# Reshaping a minibinder against an ArnR1-like winged helix-turn-helix protein

The starting design is a 64-residue minibinder whose two helices lie against an ArnR1-like winged helix-turn-helix domain-containing protein from the DPANN group.

Target sequence: MREEERAWILFKLLRHWGGKHTSLDNLPKGQPKNVAKQIKEACKEMIKDGLILSKPTHYGLEISLNPRRKKEIIEIVSKYYDIPFDIF

Starting binder: SELEEDKEILRALQRLYGRKFREFLEAKRAGDRRRVRRAERQLEVIKYIIKFLKDGVRELEAED

All structures and binding outcomes here are computed predictions, with no measurements behind them. Target residues are always labelled as such; all others belong to the binder.

Helix 2 supplies most of the interface. V45, I46, Y48, I49, F52 and L53 cover a largely nonpolar surface that includes target F11, L14, I74 and I83, while Q42 hydrogen-bonds to the backbone of target D82. Helix 1 runs beside the target loop from P84 to I87, and its E2 and D6 form salt bridges with target K70. This design is the current lead as the rounds begin.

## Round 1: V45D

Applied to the current lead, V45D is predicted to strongly disfavor binding. V45, on helix 2, nestles among target F11, Y81 and I83. The aspartate variant has no reliable bound pose, probably because a carboxylate must shed water to enter this hydrophobic site and gains little in return.

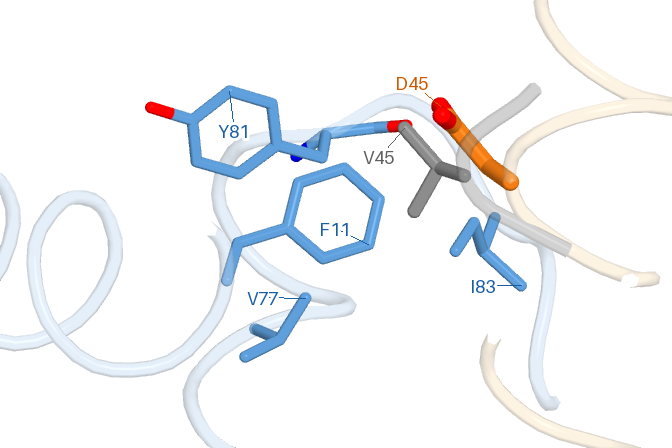
V45D beside target F11, V77, Y81 and I83, with the old side chain gray, the new one orange and target residues blue. The close-ups each come from a single predicted structure, whose polar contacts are dashed; the description keeps to bonds found in a majority of the models.

## Round 2: D6T/D64Q

With D6T/D64Q, the binder is predicted to hold the target more tightly, and this variant becomes the current lead. On helix 1, T6 still rests against target K70 but gives up the aspartate's salt bridge. Position 64, in the terminal loop, makes no lasting contact before or after. Elsewhere, E59 gains a salt bridge to target K20. Neither change can be credited alone.

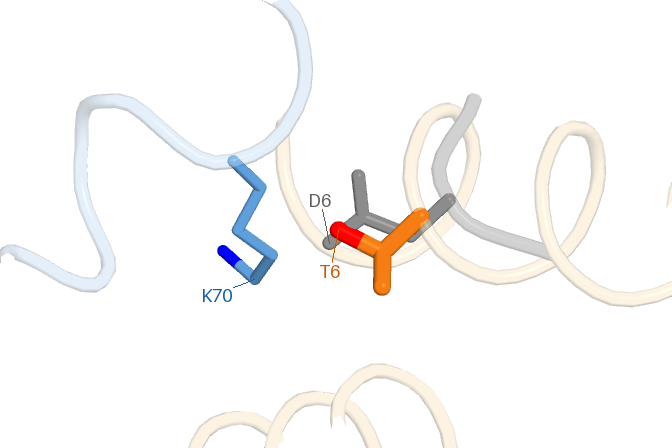
D6T beside target K70.

## Round 3: I9F/Y48D

Carrying I9F/Y48D, the binder is expected to bind far worse than the current lead. In the lead, I9 on helix 1 touches target F85, and Y48 on helix 2 lies against target F11 and R15. The variant cannot be placed with confidence. Trading a broad ring for a short, charged side chain is a plausible cause, although extra bulk at position 9 may contribute.

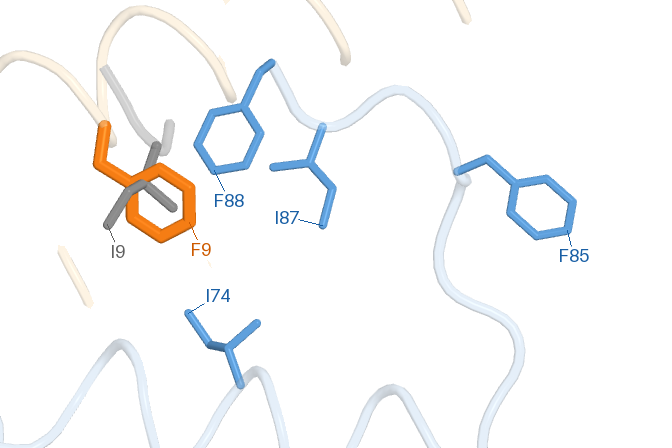
I9F near target I74, F85, I87 and F88.

## Round 4: I49E

I49E appears to severely impair predicted binding. I49 sits within the binding face of helix 2, against target I74, and no dependable pose emerges with glutamate there. The likely penalty is a charge placed where two hydrocarbon side chains would otherwise meet.

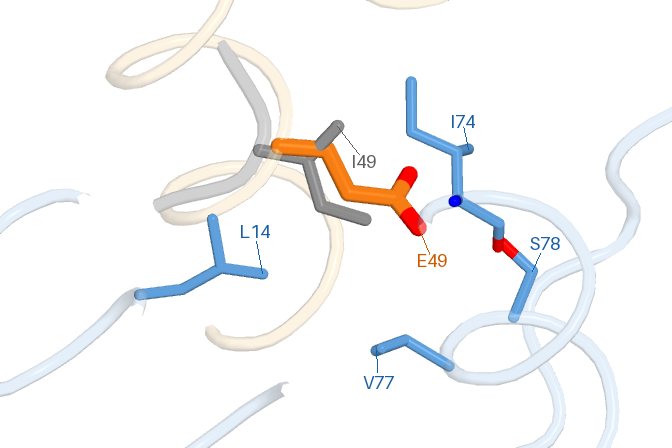
I49E laid onto the earlier design's pose, near target L14, I74, V77 and S78.

## Round 5: I49H

Set against the current lead, I49H is computed to be far worse. The same contact with target I74 is at stake, and again the pose is uncertain. Histidine is mostly neutral, so charge alone seems insufficient to explain both results. Position 49 probably needs a nonpolar side chain of suitable shape.

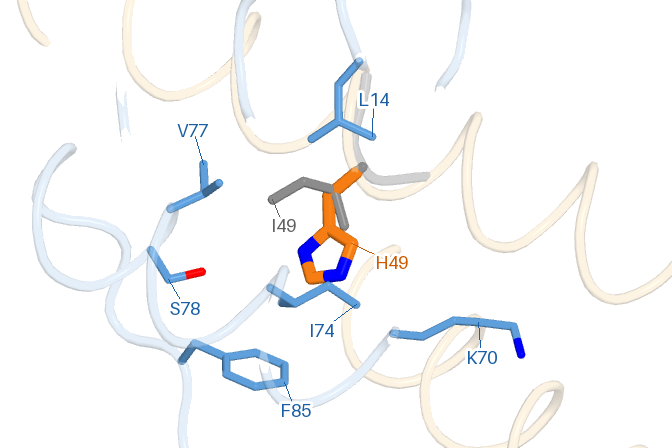
I49H laid onto the earlier design's pose, with target L14, I74, V77 and F85 among its neighbors.

## Round 6: Q42T

Introduced into the current lead, Q42T disfavors modelled binding. Q42 reaches from helix 2 to hydrogen-bond with the backbone of target D82 and lean on target I83. Threonine only grazes that isoleucine, and the salt bridge from R38 to target D82 also disappears. Although polar, threonine is probably too short to replace the glutamine amide.

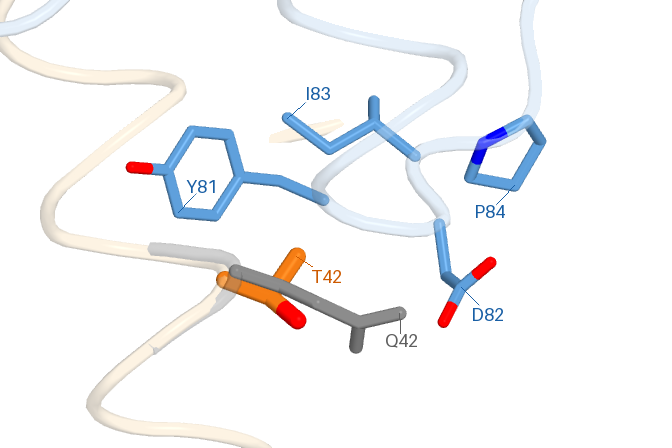
Q42T beside target Y81, D82, I83 and P84.

## Round 7: F52W

For F52W, the prediction is tighter binding, and the change joins the current lead. W52 keeps the phenylalanine's contacts with target L14, L65 and K70 and extends to target I73, suggesting that the larger indole fills this site more completely. Along the same helix, E44 gains a salt bridge to target R15 and L53 meets target K70. On helix 1, I9 loses contact with target F85.

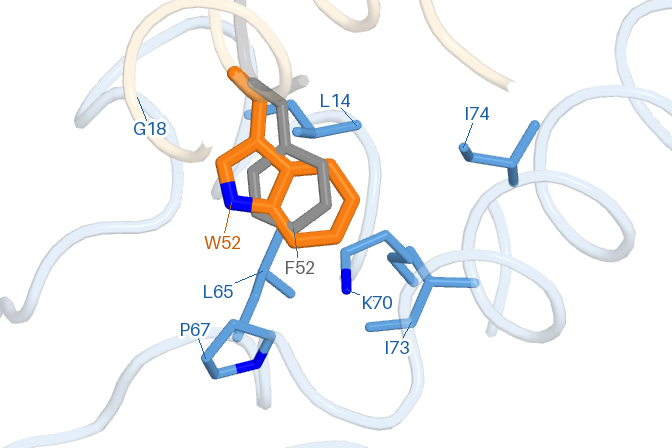
F52W among target L14, L65, K70, I73 and I74.

## Round 8: R35E/W52F

Carrying R35E/W52F, the binder is predicted to bind worse than the current lead. Position 35 on helix 2 has no persistent target contact with either charge. Restoring F52 removes the contact with target I73; T6 and L53 also leave target K70, and E44 loses its bridge to target R15. Round 7 points to the smaller ring as the cause, though the charge reversal could contribute.

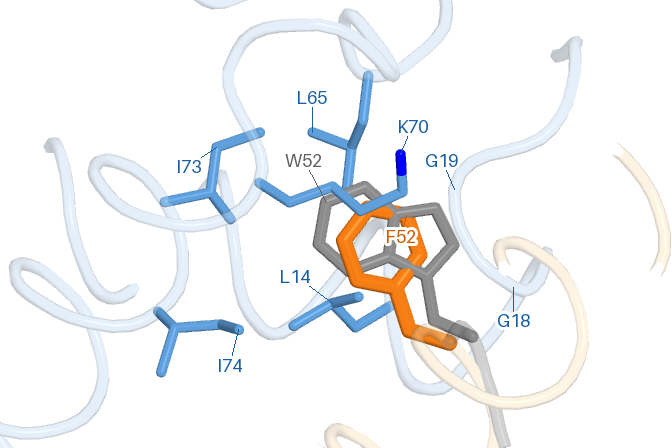
W52F among target L14, L65, K70, I73 and I74.

## Round 9: Y48H

Y48H appears to have little effect on predicted binding, and the lead keeps Y48. Histidine preserves the contacts with target F11 and R15 and adds target L14. A smaller flat ring seems able to serve here, in contrast to the result for histidine at neighboring position 49.

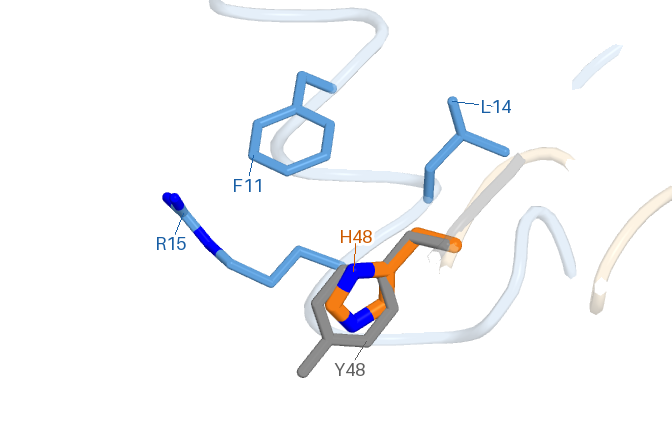
Y48H beside target F11, L14 and R15.

## Round 10: R41A/Q42S

Compared with the current lead, R41A/Q42S is computed to be worse. R41 on helix 2 lies against target Y81, a contact that alanine loses. S42 merely brushes target Y81 and I83 and lacks the hydrogen bond to target D82. Either shortened side chain could loosen this edge of the interface.

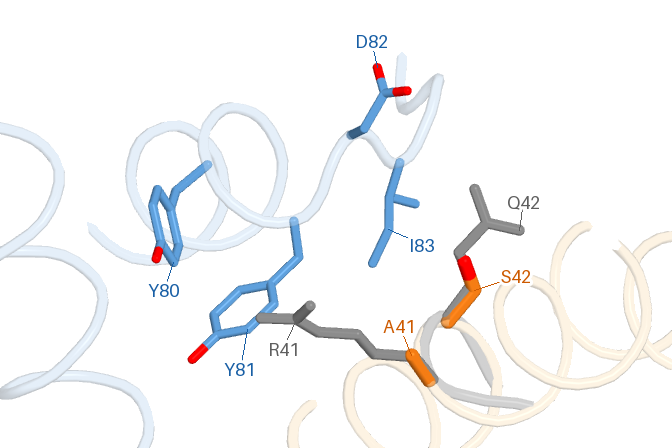
R41A/Q42S beside target Y80, Y81, D82 and I83.

## Round 11: R41Q/Q42Y

Applied to the current lead, R41Q/Q42Y is expected to strongly disfavor binding. Q41 loses hold of target Y81. Y42 settles against target I83 and P84, but without the hydrogen bond to target D82. The two effects cannot be separated, yet all three replacements of Q42 lose this bond and fare worse, suggesting that glutamine's reach and geometry matter.

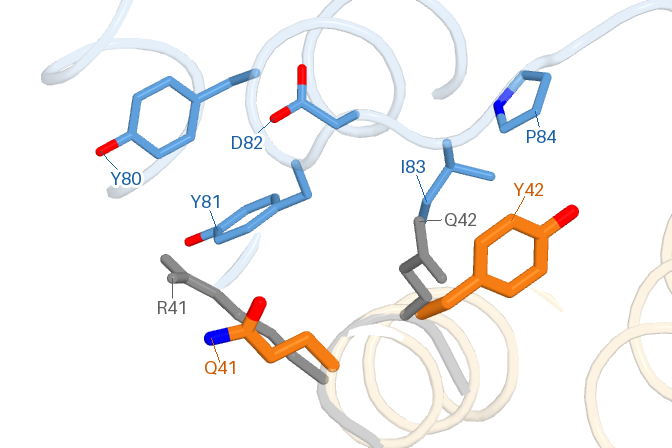
R41Q/Q42Y beside target Y81, D82, I83 and P84.

## Round 12: I9S/Y48M

With I9S/Y48M, the binder is predicted to hold the target far more loosely. S9 still touches target F88, as I9 does in the lead, and M48 still meets target F11 and R15. T6 leaves target K70, while E44 gains contact with target F11. These modest shifts do not explain so large a drop; lost hydrophobicity at position 9 or the missing ring at 48 may be responsible.

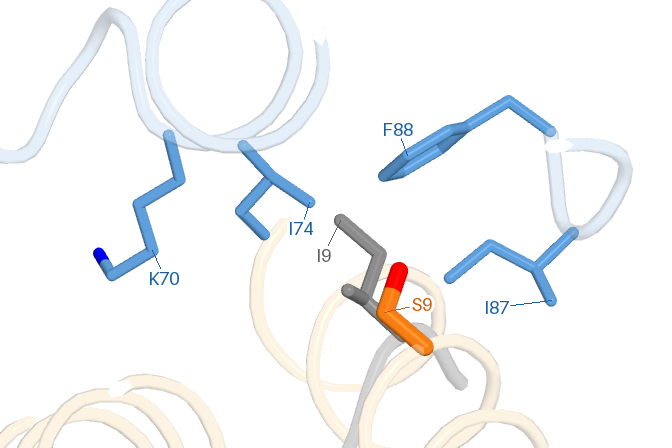
I9S near target K70, I74, I87 and F88.

## Round 13: I9V/Y48F

Carrying I9V/Y48F, the binder is modelled to bind much like the current lead, which stays in place. F48 retains the contacts with target F11 and R15, so the tyrosine hydroxyl looks dispensable. Position 9 shifts from target F88 to target K71, and E5 gains a salt bridge to target K70.

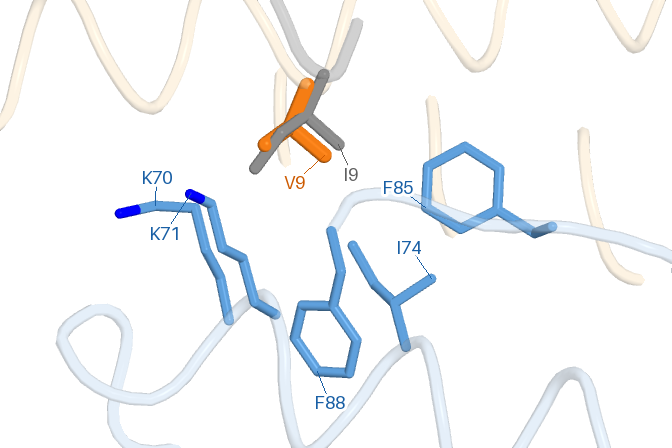
I9V near target K70, K71, I74, F85 and F88.

## Round 14: R41M/E59D

R41M/E59D appears to leave predicted binding about the same and is not kept. Both helix 2 positions retain their partners: M41 lies on target Y81, and D59 pairs with target K20. Methionine plausibly mimics the hydrocarbon stem of arginine, which would make the charge at position 41 unnecessary.

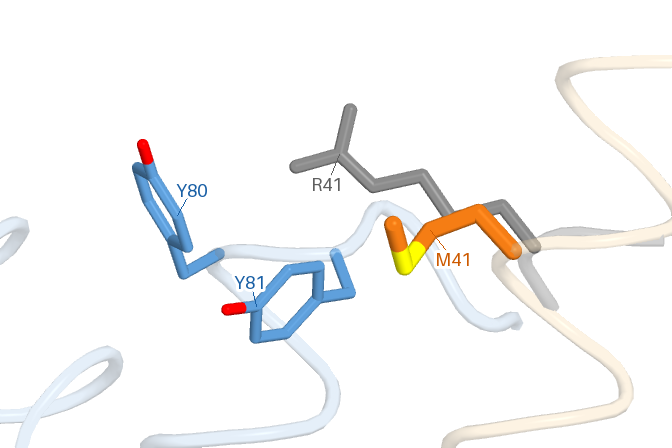
R41M beside target Y80 and Y81.

## Round 15: I9V

Set against the current lead, I9V alone is computed to be roughly equivalent, so I9 stays. Valine again exchanges target F88 for target K71, E5 pairs with target K70, and Y48 picks up target L14. The position seems to tolerate a slightly smaller nonpolar side chain.

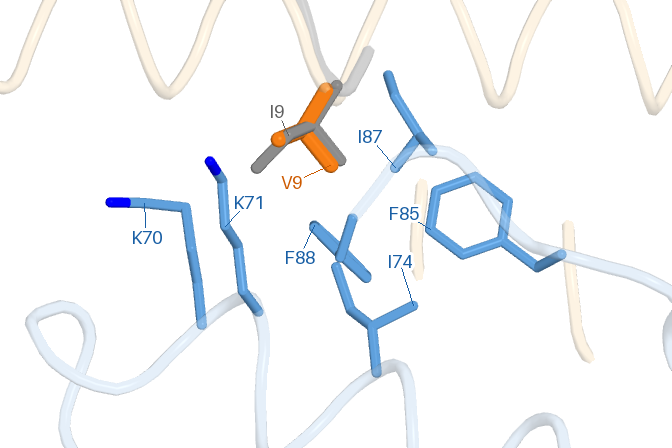
I9V near target K70, K71, F85, I87 and F88.

## Round 16: E44Y

In the current lead, E44Y is predicted to be essentially binding-neutral and is not adopted. This helix 2 position trades its salt bridge with target R15 for ring packing against target F11 and R15, while W52 adds target I74. The new packing may roughly repay the lost ion pair.

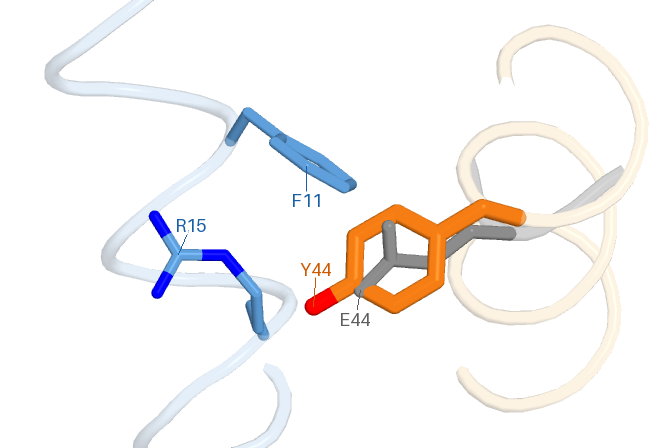
E44Y beside target F11 and R15.

## Round 17: L13R

For L13R, expected binding is much like that of the current lead, which keeps L13. On helix 1, leucine only skims target I74, whereas arginine hydrogen-bonds to the backbone of target P84 and rests on target F85. Binder R15 also bonds to the backbone of target F88. However, I9 leaves target F88 and L53 leaves target K70, perhaps cancelling the gains.

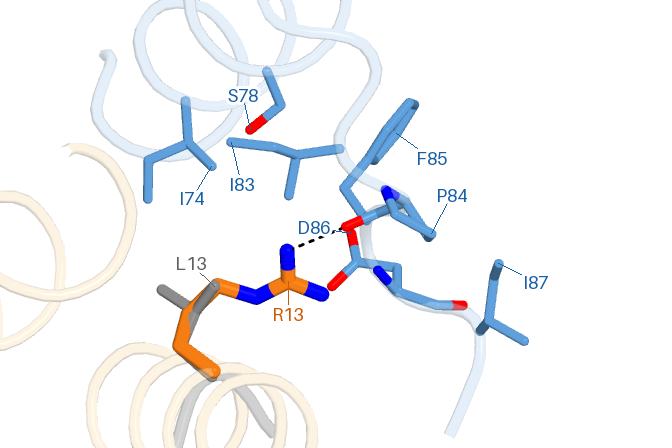
L13R near target I74, S78, P84 and F85.

## Round 18: L25V/K47Y

Carrying L25V/K47Y, the binder is predicted to bind about as well as the current lead, and neither change is kept. Positions 25 on helix 1 and 47 on helix 2 make no sustained target contact in either design, which probably explains their tolerance. E44 gains contact with target F11 without evident benefit.

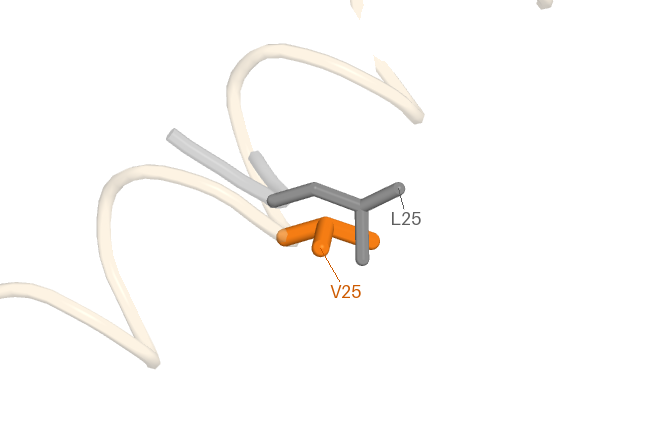
L25V, with no target residue close enough to be drawn.

## Round 19: E2D/L16V

E2D/L16V appears to have no appreciable effect on computed binding, leaving the lead unchanged. Both changes shorten helix 1 side chains while preserving their chemistry. D2 keeps the salt bridge to target K70, and V16, like leucine, makes only glancing contact with target I83 and P84. Nearby, L13 settles against target I74.

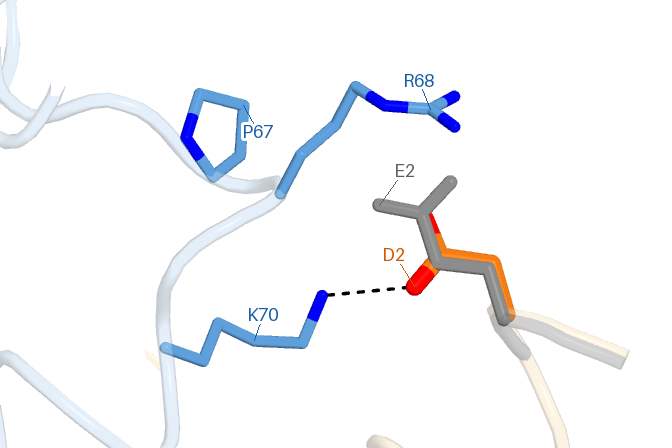
E2D near target P67, R68 and K70.

## What the target wants from a binder

The best design is the lead from round 7, carrying D6T/F52W/D64Q. It has a confidently modelled interface and is predicted to bind far better than the start.

Final binder: SELEETKEILRALQRLYGRKFREFLEAKRAGDRRRVRRAERQLEVIKYIIKWLKDGVRELEAEQ

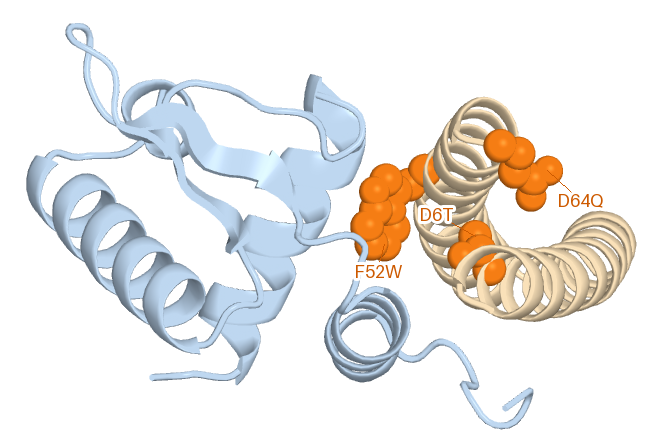
The final complex, with the target pale blue, the binder pale orange and side chains that differ from the start as orange spheres.

The predictions favor a hydrophobic face on helix 2, with V45 against target F11, Y81 and I83, I49 against target I74, and I46 and L53 alongside. At position 52 they prefer tryptophan, which reaches target I73, over phenylalanine. Position 48 seems to need a flat ring against target F11 and R15, whether tyrosine, phenylalanine or histidine.

Around this core, they favor glutamine at 42 for its bond to the backbone of target D82. A long side chain at 41 and isoleucine or valine at 9 also suit the interface, though the evidence against alternatives comes from paired changes. T6 and Q64 are likewise supported only as a pair. The salt bridges from positions 2 and 59 tolerate a shorter acid, and the one from 44 can give way to aromatic packing.

The predictions argue against aspartate at 45, charged or polar residues at 49, replacing Q42 and, less certainly, removing the ring at 48. Extra contacts at the rim, such as those of R13 or Y44, do not by themselves bring better predicted binding.